# Antibody variants against a MmcQ/YjbR family DNA-binding protein

The target was a MmcQ/YjbR family DNA-binding protein from Pseudomonadota: MKFAEVRRHAMALPEVTEEPHHQYSSFRVRGKIFVTVPPDKEHLHIFVDEPHREQALALYPEFLEKVMWGGKVVGVRASLPSASPSVIRTLVRQAWQYKAPKSLVAASDPGRPSGGGEG

The starting design was an antibody Fv, numbered sequentially along each chain: VH: QVQLVQSGAEVKKPGSSVKVSCKASGYTFDDYDIHWVRQAPGQGLEWMGIIDFEVFLLYYNQRFKGRVTITADESTSTAYMELSSLRSEDTAVYYCARGGYGGSWIAYWGQGTLVTVSS VL: DIVMTQTPLSLSVTPGQPASISCRSSQSLVNSFGENLLHWYLQKPGQSPQLLIYKVSNRASGVPDRFSGSGSGTDFTLKISRVEAEDVGVYYCMQGYGTPYTFGQGTKLEIK

Predicted complex (target, then binder):
Amino acid sequence: MKFAEVRRHAMALPEVTEEPHHQYSSFRVRGKIFVTVPPDKEHLHIFVDEPHREQALALYPEFLEKVMWGGKVVGVRASLPSASPSVIRTLVRQAWQYKAPKSLVAASDPGRPSGGGEG
Amino acid sequence: QVQLVQSGAEVKKPGSSVKVSCKASGYTFDDYDIHWVRQAPGQGLEWMGIIDFEVFLLYYNQRFKGRVTITADESTSTAYMELSSLRSEDTAVYYCARGGYGGSWIAYWGQGTLVTVSS
Amino acid sequence: DIVMTQTPLSLSVTPGQPASISCRSSQSLVNSFGENLLHWYLQKPGQSPQLLIYKVSNRASGVPDRFSGSGSGTDFTLKISRVEAEDVGVYYCMQGYGTPYTFGQGTKLEIK
């Protein structure tokens, strides 16, 4: 999968911005980072919730590895040249859902009726 | 006001360890990275490493190879740097410093902690 | 590691006169967004360093407009249009392009 495909998918999610973060590219939803891209554009760091990252790491060890923080797994690192595009798109959307405000996630769910906003 | 208040000066023997604390206030602690920088007497600035809470990144300058450990306690808004196997060359002022938003520059510096290593 | 080289290492200036400090990097500091990740700091005598300029030309809050930065790629300059007594100290450039981040050797500015 190419960085340009990742970028196109991430930028299509509600209220996503692409901003620098040190030497990395970052994708943010209302200021919260959900994906970063190292300068080589060959890897992706995806900050997805524990159930989804545990499942992805078990199913796709050929292109996913753990991101460790203080002895805990906090995300996944993907190798883009070998990555399945459908798996990467799913993980990126899951990370967006994890970092986005609950009201924004609820408003973007096609199976959920529009209702009163939550803070 | 952003403030970084460091622990007091220390005198250490060669072969021991030192742990410097850095208490942050005036901002949301885990929204910004913390750099550690040292300055030997009469010398320039030497970057030691970074802890980035937003993307769970912990990087050590390989010059210190295995001797530096950077940690943090979010509940107390305090960062720590521990330097082990101290040598006389480690005599320096040690700074903690907060990064700029999304960037690689340092925006605010602590007051510094003098660590003297003498036999 | 990216090597940062400052010139001159020492500078003595009559008050009210301009000053110029050069910083060169061993490789380009341009990121994929077209930004040059070169930053400037001042350490006044007995003080912690303080940010002057980030990303070549952006003055930090409270920094007077007599300070300006320019350059791109590997070649950068800090200028002080009219040096004042409070400008005394050591000036450092820093690259934030690649870890480990690295500083120049410093330029000591003194008043004649």

All structures and binding changes described here were predicted by a computational model, not observed in experiments.

1. The first variant combined H:Asp52Leu + H:Gly102Trp + H:Gly103Thr (H: and L: mark the antibody's heavy and light chains; target residues have no prefix). In CDR-H2, H:Asp52 had hydrogen-bonded to His21, while both CDR-H3 glycines had bonded to His22 through their backbones. The combination was predicted to be harmful and was dropped. No reliable pose emerged, but lost polar pairing and crowding near His22 were plausible causes.

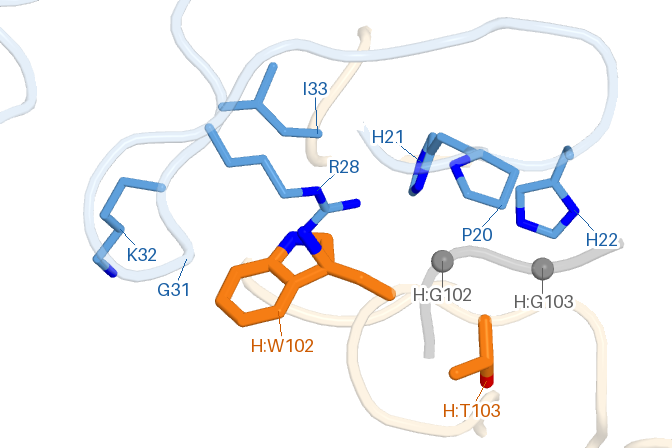
H:Gly102Trp and H:Gly103Thr are shown near target Pro20, His21, His22 and Arg28, with old side chains gray, new ones orange and target residues blue. Only one of the repeated predictions is pictured each time, with dashes for its possible hydrogen bonds; the text follows the consensus of the predictions, so the two can differ.

2. H:Ser104Leu changed a CDR-H3 serine that had rested against His22. This edit was predicted to be helpful and was carried forward. Leucine reached Pro20 as well as His22, and hydrogen bonds appeared from H:Asp52 to His22 and from L:Thr99 to Gln23. The larger, nonpolar side chain probably covered the proline and histidine rings better than serine could.

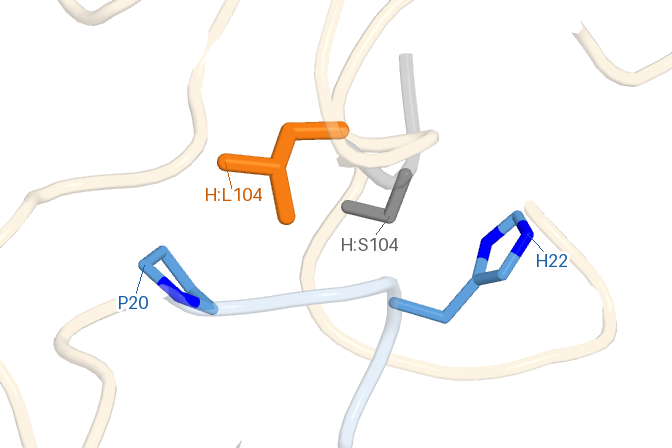
H:Ser104Leu is shown with target Pro20 and His22.

3. In H:Ile51Asn + H:Asp52Phe + L:Tyr101Gln, the original isoleucine had lain against Trp69, the aspartate had hydrogen-bonded to His21 and His22, and the CDR-L3 tyrosine had bonded to His22. Relative to the best design so far, the variant was predicted to be very harmful. It could not be placed with confidence. Phenylalanine cannot supply aspartate's hydrogen bonds, although any of the edits could have contributed.

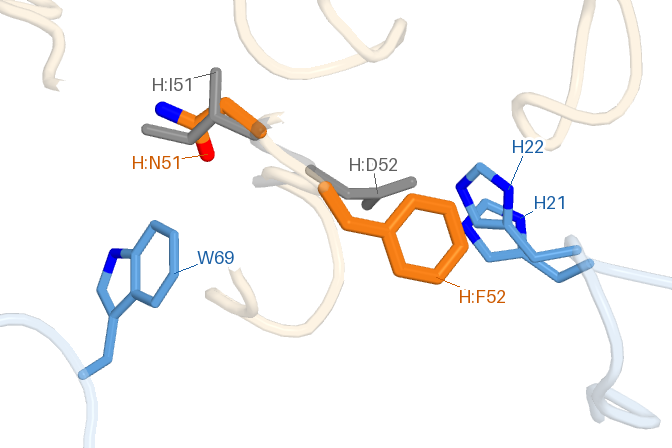
H:Asp52Phe and H:Ile51Asn are laid onto the earlier design's pose beside target His21, His22 and Trp69.

4. H:Asp33Ser + H:Phe53Leu + H:Leu58Ile replaced a CDR-H1 aspartate hydrogen-bonded to His22, along with CDR-H2 residues that had only grazed Trp69. The set was predicted to be harmless but brought no gain and was not kept. H:Leu53 and H:Ile58 settled against Trp69, whereas H:Ser33 scarcely reached His22, and the bonds from L:Thr99 to Gln23 and L:Tyr101 to His22 disappeared. Closer nonpolar packing may have offset the polar losses.

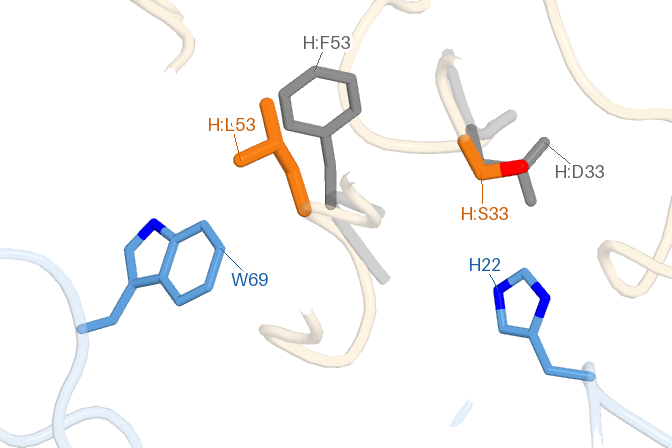
H:Asp33Ser and H:Phe53Leu appear with target His22 and Trp69.

5. L:Asn31Leu altered a CDR-L1 residue in marginal contact with Pro20. The predicted effect was very harmful, and no dependable pose was obtained. So slight a contact did not explain the loss. The asparagine may instead have helped shape the loop that held L:Phe33 against the target.

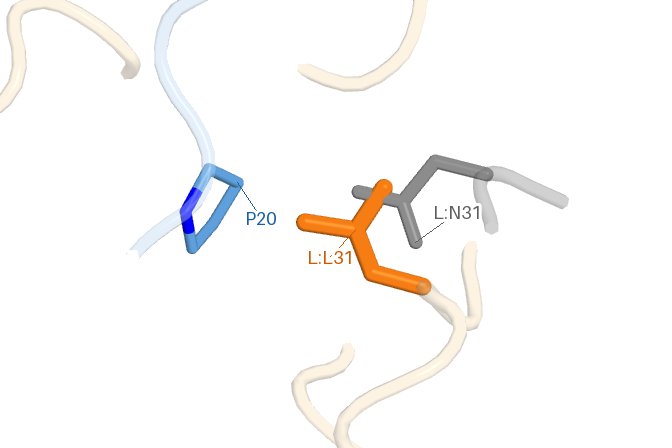
L:Asn31Leu is shown beside target Pro20.

6. H:Glu54Tyr replaced a CDR-H2 glutamate that had formed a salt bridge with Arg28 and touched Ile33. The exchange was predicted to be harmful. Tyrosine lay against Ile33 and Phe47, and its neighbors gained contacts with Tyr24 and Val67, but the salt bridge and the L:Thr99 bond to Gln23 were gone. Added packing apparently could not make up for the charge pairing.

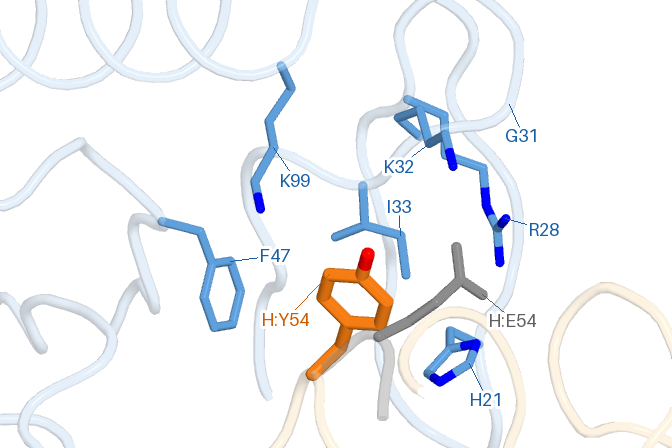
H:Glu54Tyr is drawn among target residues including Arg28, Ile33 and Phe47.

7. Before H:Tyr101Glu, the CDR-H3 tyrosine had leaned on Glu19 and hydrogen-bonded to it. Predicted binding was essentially unchanged, so the edit was harmless, though not retained. Glutamate made no lasting target contact, and L:Thr99 lost its bond to Gln23, suggesting that these interactions contributed little on balance.

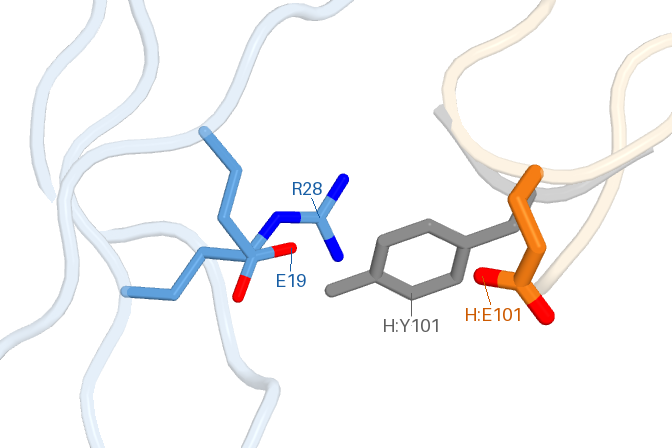
H:Tyr101Glu appears with target Glu19 and Arg28.

8. L:Thr99Asn changed a CDR-L3 threonine that had hydrogen-bonded to Gln23. Predicted to be helpful, it joined H:Ser104Leu in the best design so far. Asparagine kept the bond, and the backbone of L:Tyr97 now bonded to Gln23 too. The amide, which can both donate and accept hydrogen bonds, probably let the loop fit the glutamine more closely.

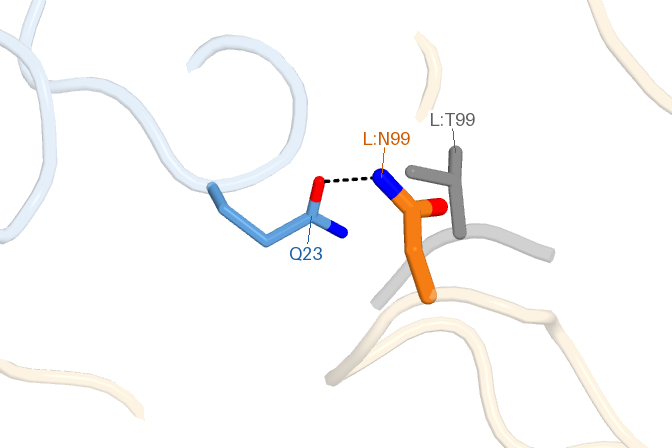
L:Thr99Asn is shown with target Gln23.

9. L:Tyr97Leu exchanged the side chain of the residue whose backbone had engaged Gln23. The edit was predicted to be harmless, with no advantage, and tyrosine stayed. Leucine preserved the backbone bond, consistent with an interaction that did not need the aromatic ring.

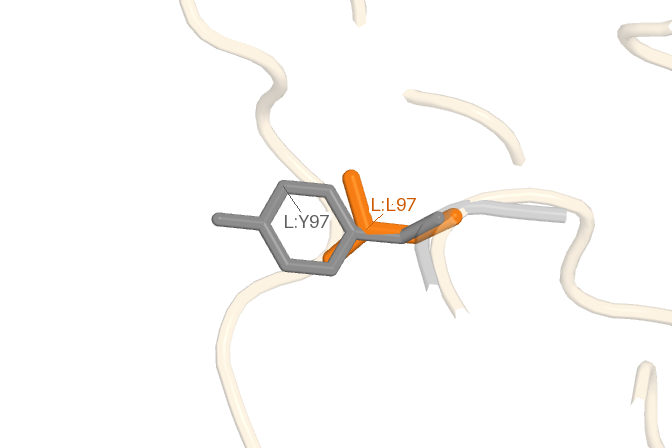
L:Tyr97Leu is shown with no target residue near enough to draw.

10. H:Leu57Gly removed a CDR-H2 side chain that had rested on His22. Its removal was predicted to be harmful. Glycine merely brushed Trp69, and His22 also lost its packing with H:Asp33 and H:Ile50 and its hydrogen bond with H:Asp52. New contacts, including a salt bridge from H:Asp31 to Lys32, did not compensate. A more flexible loop may have loosened the enclosure around His22.

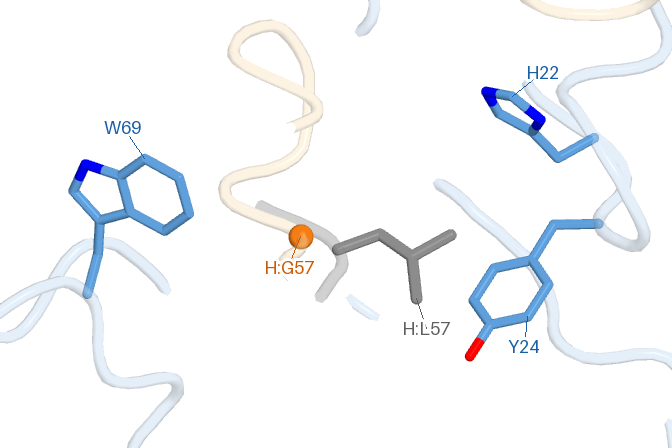
H:Leu57Gly appears with target His22, Tyr24 and Trp69.

11. The next variant carried H:Leu57Asn + L:Phe33Glu + L:Asn99Pro. The leucine had touched His22, the CDR-L1 phenylalanine had covered Glu18, Glu19, Pro20 and Ser25, and the asparagine had bonded to Gln23. Together the edits were predicted to be very harmful, leaving no trustworthy pose. Placing a carboxylate beside target glutamates was a likely liability, as was exchanging a hydrogen-bonding amide for proline, but the effects could not be separated.

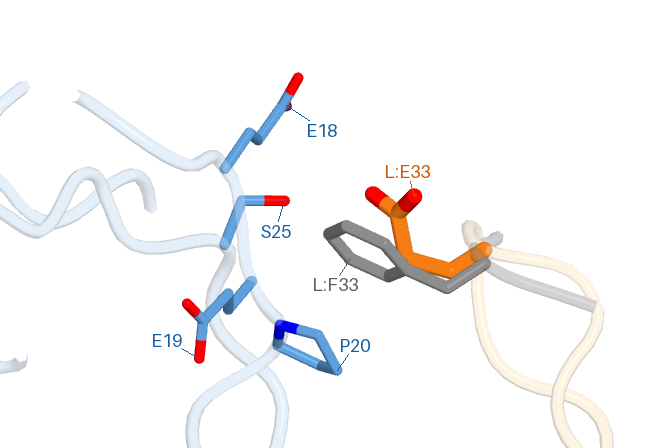
L:Phe33Glu is drawn with target Glu18, Glu19, Pro20 and Ser25.

12. H:Ile51Leu + H:Leu104Tyr + L:Asn99Leu changed residues that had contacted, respectively, Trp69, the Pro20 and His22 rings, and Gln23. This set was predicted to be severely harmful. Its bound arrangement remained uncertain. Tyrosine may have been too large for the space leucine filled, and a leucine side chain could not hydrogen-bond to Gln23.

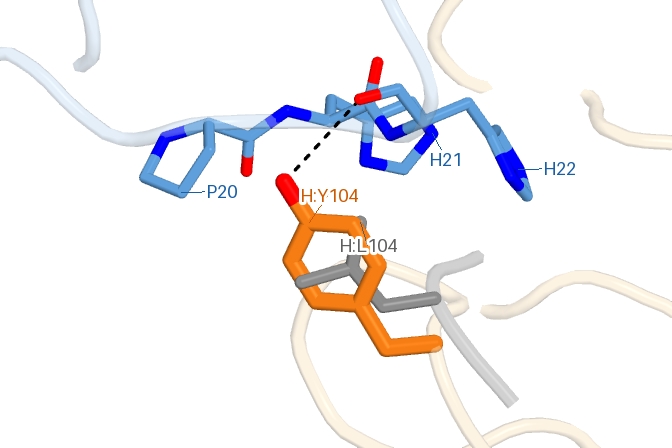
H:Leu104Tyr is shown near target Pro20, His21 and His22.

13. L:Gly96Phe added a ring where a CDR-L3 glycine had just reached Gln23. The addition was predicted to be harmful. Phenylalanine found no stable target partner, H:Asp33 and H:Ile50 stopped packing against His22, and H:Asp52 stopped packing against His21. Although H:Asp31 gained a salt bridge to Lys32 and H:Gly102 a backbone bond to His21, the bulk probably disturbed the fit of neighboring loops.

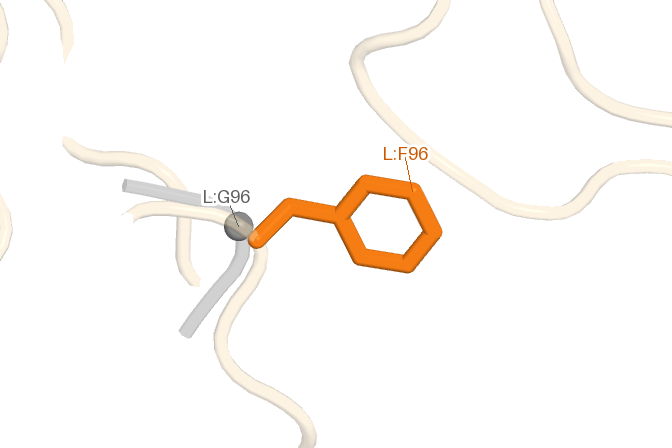
L:Gly96Phe appears alone, with no target residue close enough to include.

14. In H:Phe53Leu + H:Phe56Ile + H:Gly103Leu, the first phenylalanine had skimmed Trp69, the second had nestled against Phe47, Trp69 and Val74, and the glycine backbone had bonded to His22. The variant was predicted to be very harmful and gave no convincing pose. Since H:Phe53Leu had been tolerated within variant 4, suspicion fell more on the loss of the H:Phe56 ring or on crowding at H:Gly103.

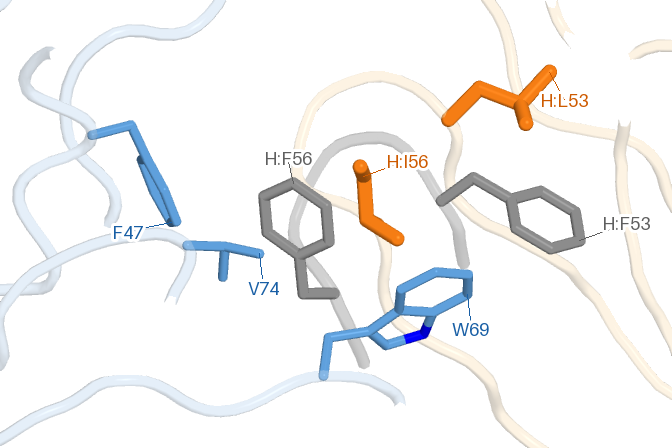
H:Phe56Ile and H:Phe53Leu are shown with target Phe47, Trp69 and Val74.

15. H:Asp52Thr + H:Leu57Ala + H:Leu58Phe replaced the aspartate that had touched and hydrogen-bonded to His21 and His22, and leucines lying against His22 and Trp69. The prediction was strongly harmful, with no reliable placement. Weaker support for the histidines was a possible cause. Every variant that replaced H:Asp52 fared poorly, although none changed it alone.

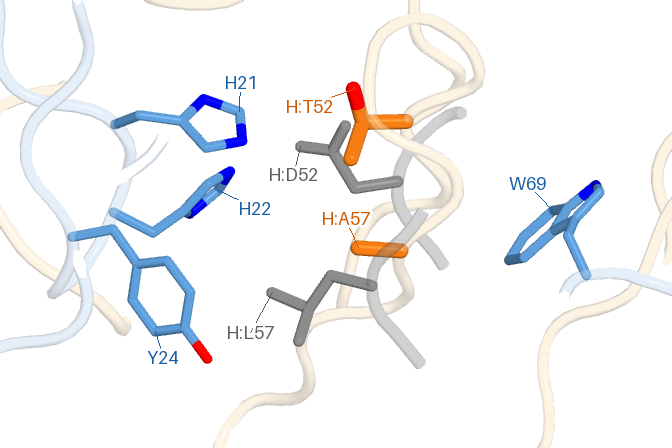
H:Asp52Thr and H:Leu57Ala appear with target His21, His22, Tyr24 and Trp69.

16. H:Ile50Tyr + H:Val55Ile + H:Leu58Met all lay in CDR-H2. The isoleucine had contacted His22, the valine His21, Ile33 and Thr36, and the leucine Trp69. The combination was predicted to be helpful and was kept. H:Tyr50 remained against His22 and H:Met58 against Trp69, while H:Ile55 traded Ile33 for Tyr24. H:Leu57 shifted from His22 to Tyr24, and H:Asp33 lost its packing against His22. Larger or longer side chains may have filled this surface better, but no single edit could be credited.

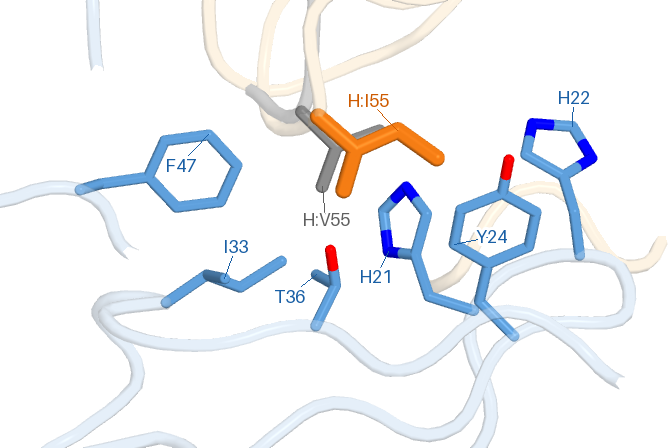
H:Val55Ile is drawn among target residues including His21, Tyr24, Ile33 and Thr36.

The best design overall carried H:Ile50Tyr + H:Val55Ile + H:Leu58Met + H:Ser104Leu + L:Thr99Asn. It was predicted to bind far better than the start, with moderate confidence in the modelled interface.

Its sequence was: VH: QVQLVQSGAEVKKPGSSVKVSCKASGYTFDDYDIHWVRQAPGQGLEWMGYIDFEIFLMYYNQRFKGRVTITADESTSTAYMELSSLRSEDTAVYYCARGGYGGLWIAYWGQGTLVTVSS VL: DIVMTQTPLSLSVTPGQPASISCRSSQSLVNSFGENLLHWYLQKPGQSPQLLIYKVSNRASGVPDRFSGSGSGTDFTLKISRVEAEDVGVYYCMQGYGNPYTFGQGTKLEIK

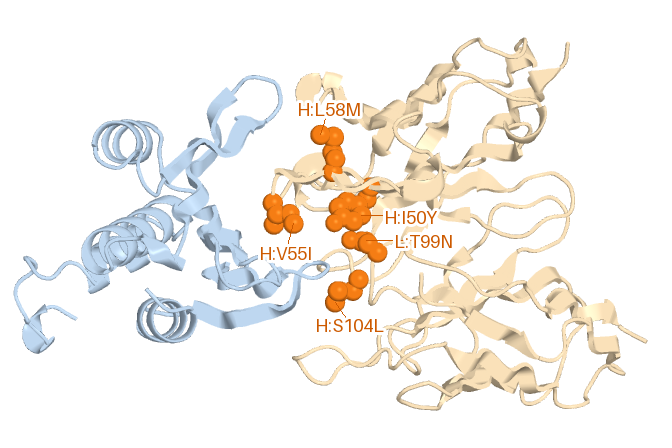
The whole final complex is shown with the target pale blue, the binder pale orange and side chains that differ from the start as orange spheres.

The predictions favored a binder that surrounded target His21 and His22 with hydrogen bonds and close packing. H:Asp52, H:Asp33, L:Tyr101 and the backbones of H:Gly102 and H:Gly103 supplied the bonds, while a medium-sized nonpolar side chain, H:Leu104, spanned Pro20 and His22. Around this center, they favored the acidic H:Glu54 opposite Arg28, the amide of L:Asn99 opposite Gln23, and H:Tyr50, H:Ile55 and H:Met58 as a packing group. The rings of H:Phe56, by Phe47 and Trp69, and L:Phe33, by Pro20, appeared worth keeping, though they were changed only alongside other residues.

H:Tyr101 and L:Tyr97 tolerated the replacements tried. The predictions disfavored trading the Arg28 salt bridge for packing, reducing H:Leu57 to glycine, putting leucine in place of L:Asn31, and adding bulk at L:Gly96 or, less certainly, at the CDR-H3 glycines beside His22.